# Side-chain replacements in a minibinder against a Sphingomonas LprI-like domain

The target is a lysozyme inhibitor LprI-like N-terminal domain-containing protein from Sphingomonas, with the sequence: MDYRQCLCKVEKRADAEMVSQWRLTLAGLRKEDAENRREKANKPILVAGLLDSQRAWLKYRDAECNMVSSQAAGGTGYGELGAECSITLTRHRTEILRRRVDGLVRYLR

The starting design is an 84-residue minibinder: MASKEVEAKAREIKILLKRLEEMEKKLSKAPPSEARKYFQAMRRIRWDILEAIHELEELLENDPSEDGKEILKELKKKFDRLSD

Predicted starting complex, target first:
């Protein structure tokens, strides 16, 4: 398996892990929003903020990794640097998403 | 009977699923130098679908219907097939 094929699989796995964590984070914040609704109306909706931040982050990841690829254009690492950029940013985002519900999960236990 | 809101969201998801299929066809025909842009476009469409599915789930939590639940199940099934 050549390095580019390995990177493609790793990038797909990192994205799948982020999707998996996002579903957990979404579910946790849905529960918090529902509790807030029962206790106090008119609070900001956490899920709306989560969706907004994810949309912005996805746009950021694409722009940043395209810039990384563009700077390498014509070099031997062109496609590989974009994939490495995507893997790194996606794994970091997954951790951020996890932290959004770490305290909530402990609280609800 | 599914609500108008459920039906509208379902139509949105169907449109996005069709767009995902069309982009996959473009990726399969793309030269290697262009494959990454189609891969990135497909990832964006998948996220749009995930968000729309979440919204449909929320609609059905607030106003449950058996027709709506079946629609959601079929859309998730198609999405899962396209994601493999």
């Amino acid at each position: 398996m050549d390095y580019r094929q390995c990177l493609c699989k790793v990038e797909k796995r990192a994205d799948a892990e982020m999707v998996s964590q996002w579903r957990l984070t979404l579910a946790g914040l849905r529960k918090e929003d529902a509790e807030n609704r029962r206790e106090k109306a008119n609070k900001p909706i956490l899920v709306a903020g989560l969706l907004d931040s994810q949309r912005a982050w996805l746009k950021y990841r694409d722009a940043e990794c395209n810039m990384v690829s563009s700077q390498a254009a014509g070099g031997t690492g062109y496609g590989e640097l974009g994939a490495e950029c995507s893997i790194t940013l996606t794994r970091h985002r997954t951790e951020i998403l996890r932290r959004r519900v770490d305290g909530l999960v402990r609280y609800l236990r | 009977m599914a609500s108008k809101e459920v039906e509208a969201k379902a139509r949105e998801i169907k449109i996005l699923l069709k767009r995902l299929e069309e982009m996959e066809k473009k990726l399969s025909k793309a030269p290697p130098s262009e494959a990454r842009k189609y891969f990135q476009a497909m990832r964006r469409i998948r996220w749009d679908i995930l968000e729309a599915i979440h919204e449909l789930e929320e609609l059905l939590e607030n106003d449950p219907s058996e027709d709506g639940k079946e629609i959601l199940k079929e859309l998730k099934k198609k999405f899962d097939r396209l994601s493999d």

The site is a helical surface where the target's nonpolar Val19, Trp22, Leu26 and Leu58 lie among charged residues, including Glu11, Lys12, Arg23, Arg30, Arg55 and Asp62. The starting binder meets it with helix 2. All structures and binding effects described here come from computation, not experiment. Each mutant is made from the running best and compared with it.

1. With phenylalanine in place of the binder's Trp47, predicted affinity decreases. The tryptophan, on helix 2, lies against the target's Met18, Val19, Trp22, Gln54 and Leu58, whereas the mutant cannot be placed reliably on the target. The smaller ring probably covers too little of this broad, mostly nonpolar patch.

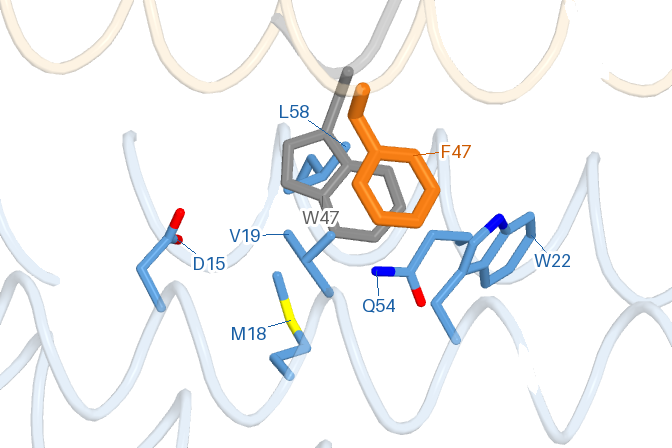
Phenylalanine (orange) in place of Trp47 (gray), with target residues in blue, including Met18, Val19, Trp22 and Leu58. Only one of the repeated predictions is pictured each time, with dashes for its possible hydrogen bonds; the text goes by what most predictions agree on, which may be fewer bonds.

2. Asparagine in place of the binder's His54 leaves predicted affinity essentially unchanged. Both side chains, on helix 2, touch the target's Leu26 and hydrogen-bond to its Arg30. The histidine's further packing and backbone hydrogen bond with Arg30 are lost, apparently at little cost. The running best keeps histidine.

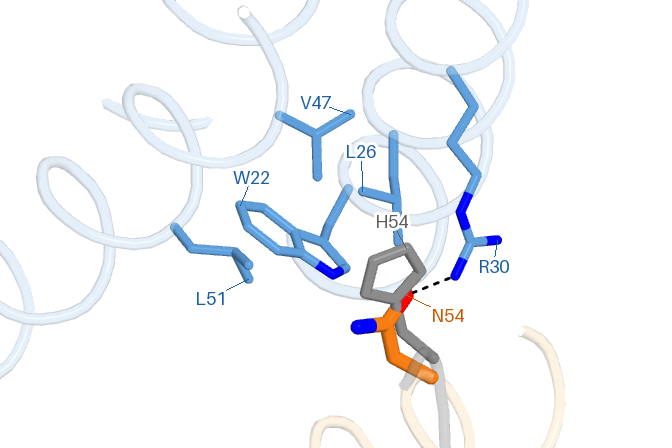
Asparagine in place of His54, near the target's Leu26 and Arg30.

3. Leucine in place of the binder's Gln40 has a positive predicted effect. The glutamine, on helix 2, hydrogen-bonds to the target's Asn66, while leucine finds no lasting partner. The binder's Arg43 now rests against the target's Asp15 and Arg61, although its Arg36 loses packing with Gly82. The benefit may be indirect, perhaps because leucine favors a helical backbone. This mutant becomes the running best.

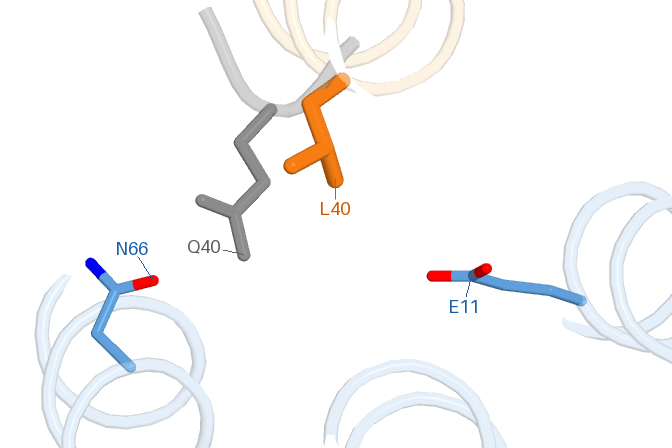
Leucine in place of Gln40, near the target's Glu11 and Asn66.

4. Methionine in place of the binder's Leu50 causes a large decrease in predicted affinity. The leucine sits on helix 2 against the target's Val19, and without it no dependable binding geometry emerges. Both residues are hydrophobic, so shape is the likely issue: a compact, branched side chain may fit where a longer, flexible one does not.

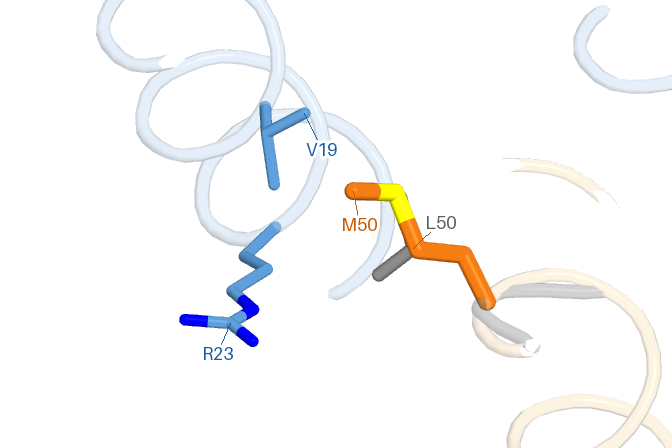
Methionine in place of Leu50, with the mutant superimposed on the earlier pose near the target's Val19 and Arg23.

5. The mutant with glutamine in place of the binder's Arg36 is expected to be a weaker binder. The arginine, on helix 2, forms a salt bridge with the target's Glu11 and touches its Ala83. The mutant's position on the target is uncertain, but a neutral amide cannot supply that charge pairing, which plausibly accounts for the loss.

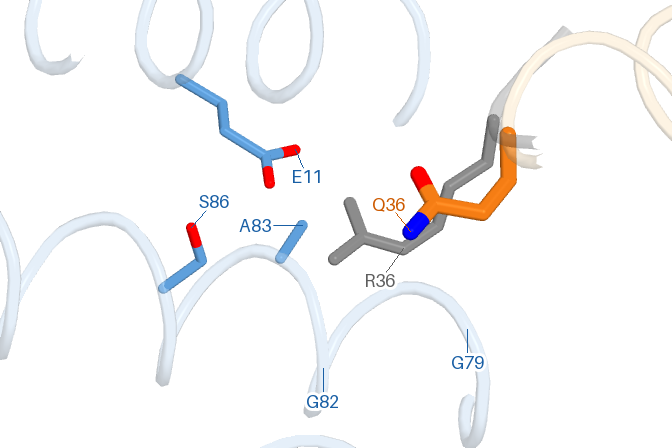
Glutamine in place of Arg36, with the mutant superimposed on the earlier pose near the target's Glu11 and Ala83.

6. For aspartate in place of the binder's Arg43, the predicted effect is negative. From helix 2, the arginine pairs with the target's Glu11 and Asp62, hydrogen-bonds to Ser86, and lies against Asp15 and the like-charged Arg61. The mutant yields no trustworthy pose. A short acidic side chain would give up the salt bridges and probably be repelled by the surrounding carboxylates.

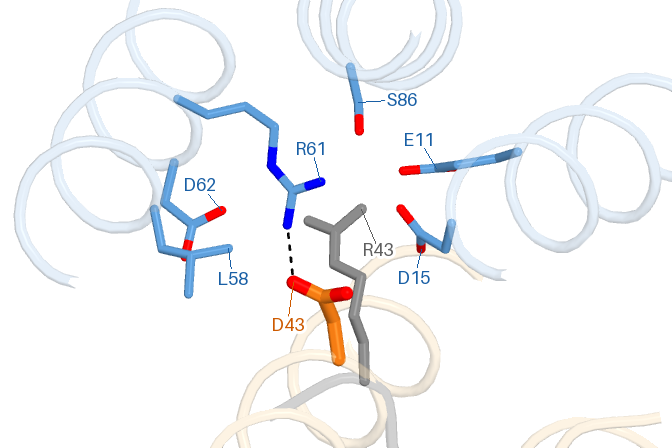
Aspartate in place of Arg43, near the target's Glu11, Asp15, Arg61 and Asp62.

7. Predicted affinity increases with leucine in place of the binder's Ser83. The serine, on helix 3, makes no consistent contact, but leucine reaches the target's Val19, apparently extending the hydrophobic cover around it. The binder's Leu50 also gains packing with the target's Trp22 and Arg23. The target's Arg30 acquires a salt bridge to the binder's Glu61 and loses a hydrogen bond to its His54. The replacement joins Leu40 in the running best.

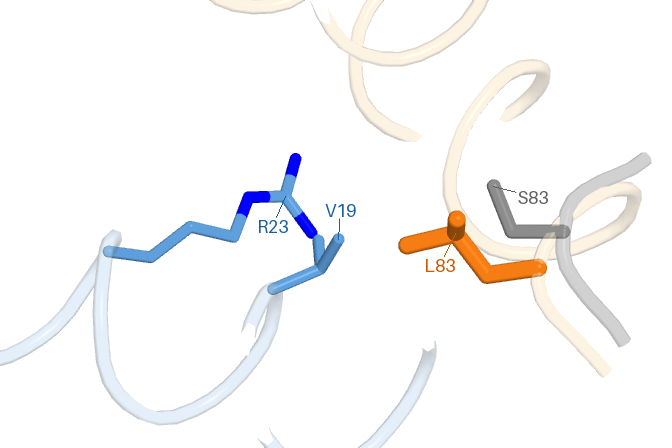
Leucine in place of Ser83, near the target's Val19 and Arg23.

8. With leucine in place of the binder's Lys76, the design is expected to be a much stronger binder. Either residue, on helix 3, only grazes the target's Arg23, so direct packing explains little. Removing a positive charge near that arginine may relieve repulsion and let the binder settle differently. Indeed, the binder's Glu24 gains a salt bridge to the target's Lys12, Met42 packs against the same lysine, and Arg46 meets the target's Val19. The running best now carries Leu40, Leu76 and Leu83.

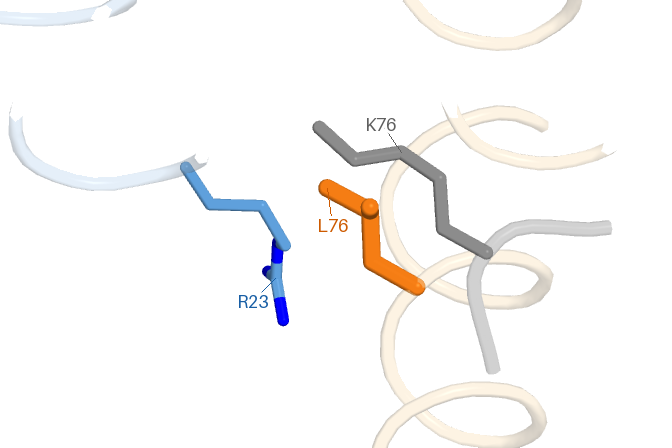
Leucine in place of Lys76, beside the target's Arg23.

9. Tyrosine in place of the binder's Phe39 decreases predicted affinity. Both rings, on helix 2, lie against the target's Glu11 and Lys12. The binder's Trp47 gains packing with the target's Met18 and Val19, but the contacts that arrived with Leu76 disappear. The added hydroxyl may be hard to accommodate without shifting the helix.

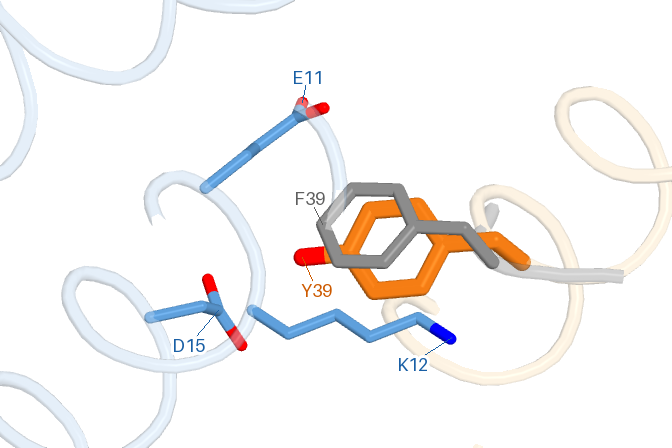
Tyrosine in place of Phe39, near the target's Glu11, Lys12 and Asp15.

10. Alanine in place of the binder's Asp84 has a negative predicted effect. Neither residue holds a contact with the target from this C-terminal position. The binder's Arg36 gains a hydrogen bond to the backbone of the target's Gly82, while Glu24 and Met42 lose the target's Lys12 and Phe79 loses its Val19. The contacts do not reveal how the replacement causes these shifts.

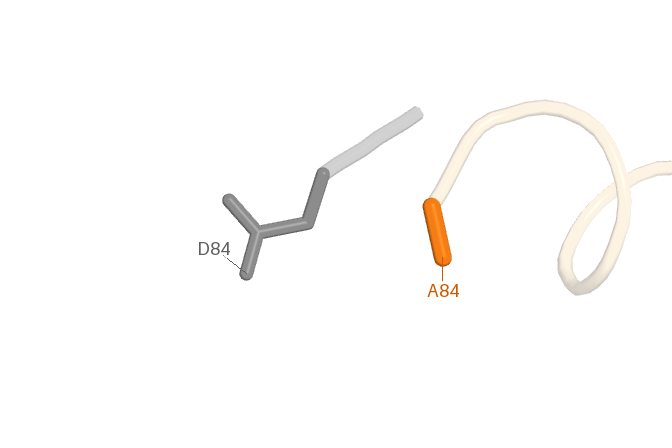
Alanine in place of Asp84, with no target residue close enough to draw.

11. Putting isoleucine in place of the binder's Leu82 gives what is expected to be a weaker binder. Neither side chain engages the target. The binder's Trp47 gains the target's Met18, but Glu24 and Met42 again part from the target's Lys12. Isoleucine branches close to the backbone and might disturb helix 3, an indirect explanation that the contacts cannot confirm.

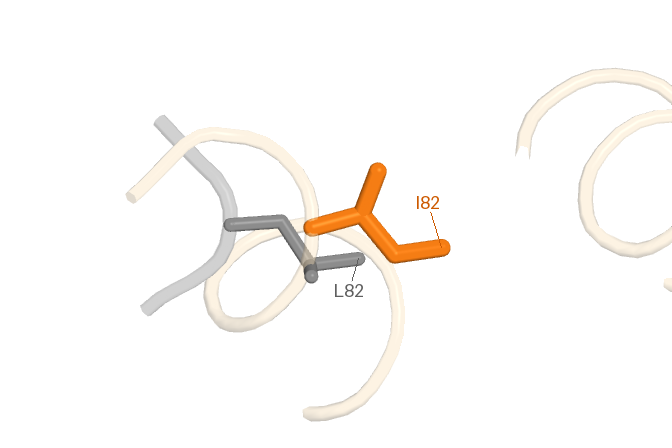
Isoleucine in place of Leu82, with no target residue close enough to draw.

12. Predicted affinity decreases sharply with arginine in place of the binder's Phe39. The ring's packing against the target's Glu11 and Lys12 gives way to a contact with Cys8, and the contacts that arrived with Leu76 are lost. Arginine forms no salt bridge with Glu11, and its charge may be unwelcome near Lys12. Together with the tyrosine mutant, this suggests that the position suits a nonpolar ring resting on the hydrocarbon portions of those charged side chains.

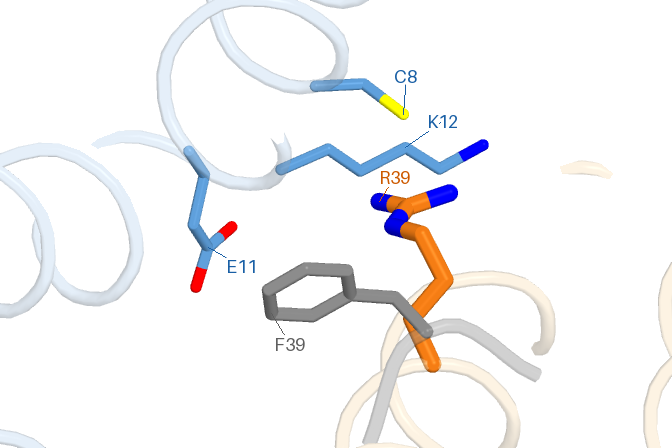
Arginine in place of Phe39, near the target's Cys8, Glu11 and Lys12.

13. The predicted effect of glycine in place of the binder's Met1 is negative. This N-terminal position lies away from the target in both designs. The binder's Phe39 and Phe79 gain packing with the target's Asp15 and Arg23, respectively, while its Met42 loses Lys12. These distant changes offer no clear explanation.

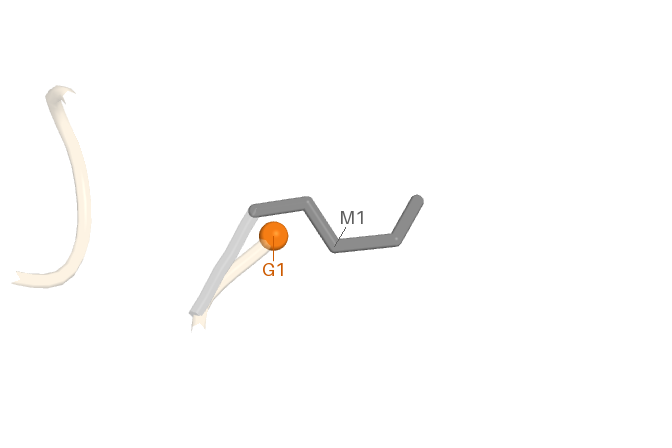
Glycine in place of Met1, with the old binder superimposed on the new pose and no target residue close enough to draw.

14. Aspartate in place of the binder's Glu51 gives a design expected to be a much weaker binder. Both acids form a salt bridge from helix 2 to the target's Arg55, but aspartate is shorter by a methylene group. Keeping the bridge may therefore pull the helix out of position, consistent with the binder's Met42 leaving the target's Lys12 and its Arg46 leaving Val19. Aspartate's lower helix propensity could also contribute.

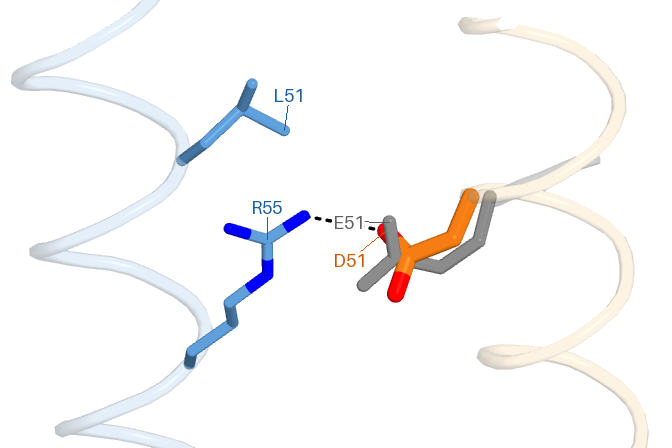
Aspartate in place of Glu51, near the target's Leu51 and Arg55.

15. With asparagine in place of the binder's Trp47, the decrease in predicted affinity is large. In the running best, tryptophan spans the target's Trp22, Gln54 and Leu58, whereas the small polar amide reaches only Leu58. The binder's Met42 also loses the target's Lys12. As with phenylalanine, the likely shortcoming is incomplete coverage of the patch.

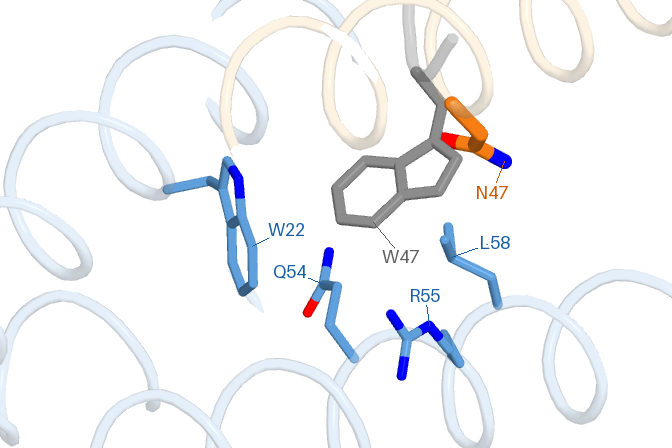
Asparagine in place of Trp47, near the target's Trp22, Gln54 and Leu58.

16. Valine in place of the binder's Glu24 decreases predicted affinity. The glutamate reaches from helix 1 to form a salt bridge with the target's Lys12, which the short, uncharged valine cannot do. The binder's Met42 also loses that lysine, and its Phe79 loses the target's Val19. The missing charge pair is a reasonable explanation, although similar losses follow replacements far from the interface.

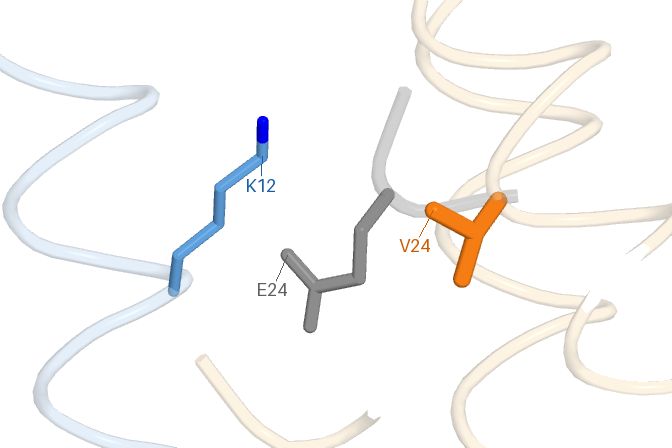
Valine in place of Glu24, near the target's Lys12.

The best design overall is mutant 8, with leucine in place of Gln40, Lys76 and Ser83. It has a confidently modelled interface and is expected to be a much stronger binder than the starting design. Its sequence is: MASKEVEAKAREIKILLKRLEEMEKKLSKAPPSEARKYFLAMRRIRWDILEAIHELEELLENDPSEDGKEILKELLKKFDRLLD

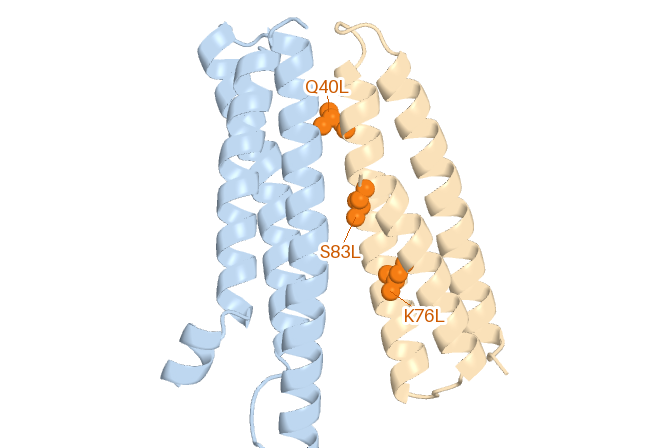
The final complex, with the target in pale blue, the binder in pale orange and the side chains that differ from the start as orange spheres.

For this target, the predictions favor a closely fitted hydrophobic center. The binder's Trp47 supplies a large ring over the target's Trp22, Gln54 and Leu58, while the branched Leu50 and Leu83 gather around the target's Val19. The binder's Phe39 provides a nonpolar ring against the target's Glu11 and Lys12. Leucine is also preferred to the original residues at binder positions 40 and 76, where it makes little or no direct contact.

Around this center, the predictions favor long side chains of complementary charge. The binder's Arg36 and Arg43 serve the target's Glu11, with Arg43 also reaching Asp62, and the binder's Glu24 and Glu51 pair with the target's Lys12 and Arg55. Binder position 54 accepts either histidine or asparagine.

The predictions disfavor a smaller side chain at binder position 47, methionine at 50, added polarity at 39, a shorter acid at 51, and loss or reversal of charge at 24, 36 or 43. They also favor keeping the binder's Met1, Leu82 and Asp84, a reminder that residues outside the interface are not necessarily free to change.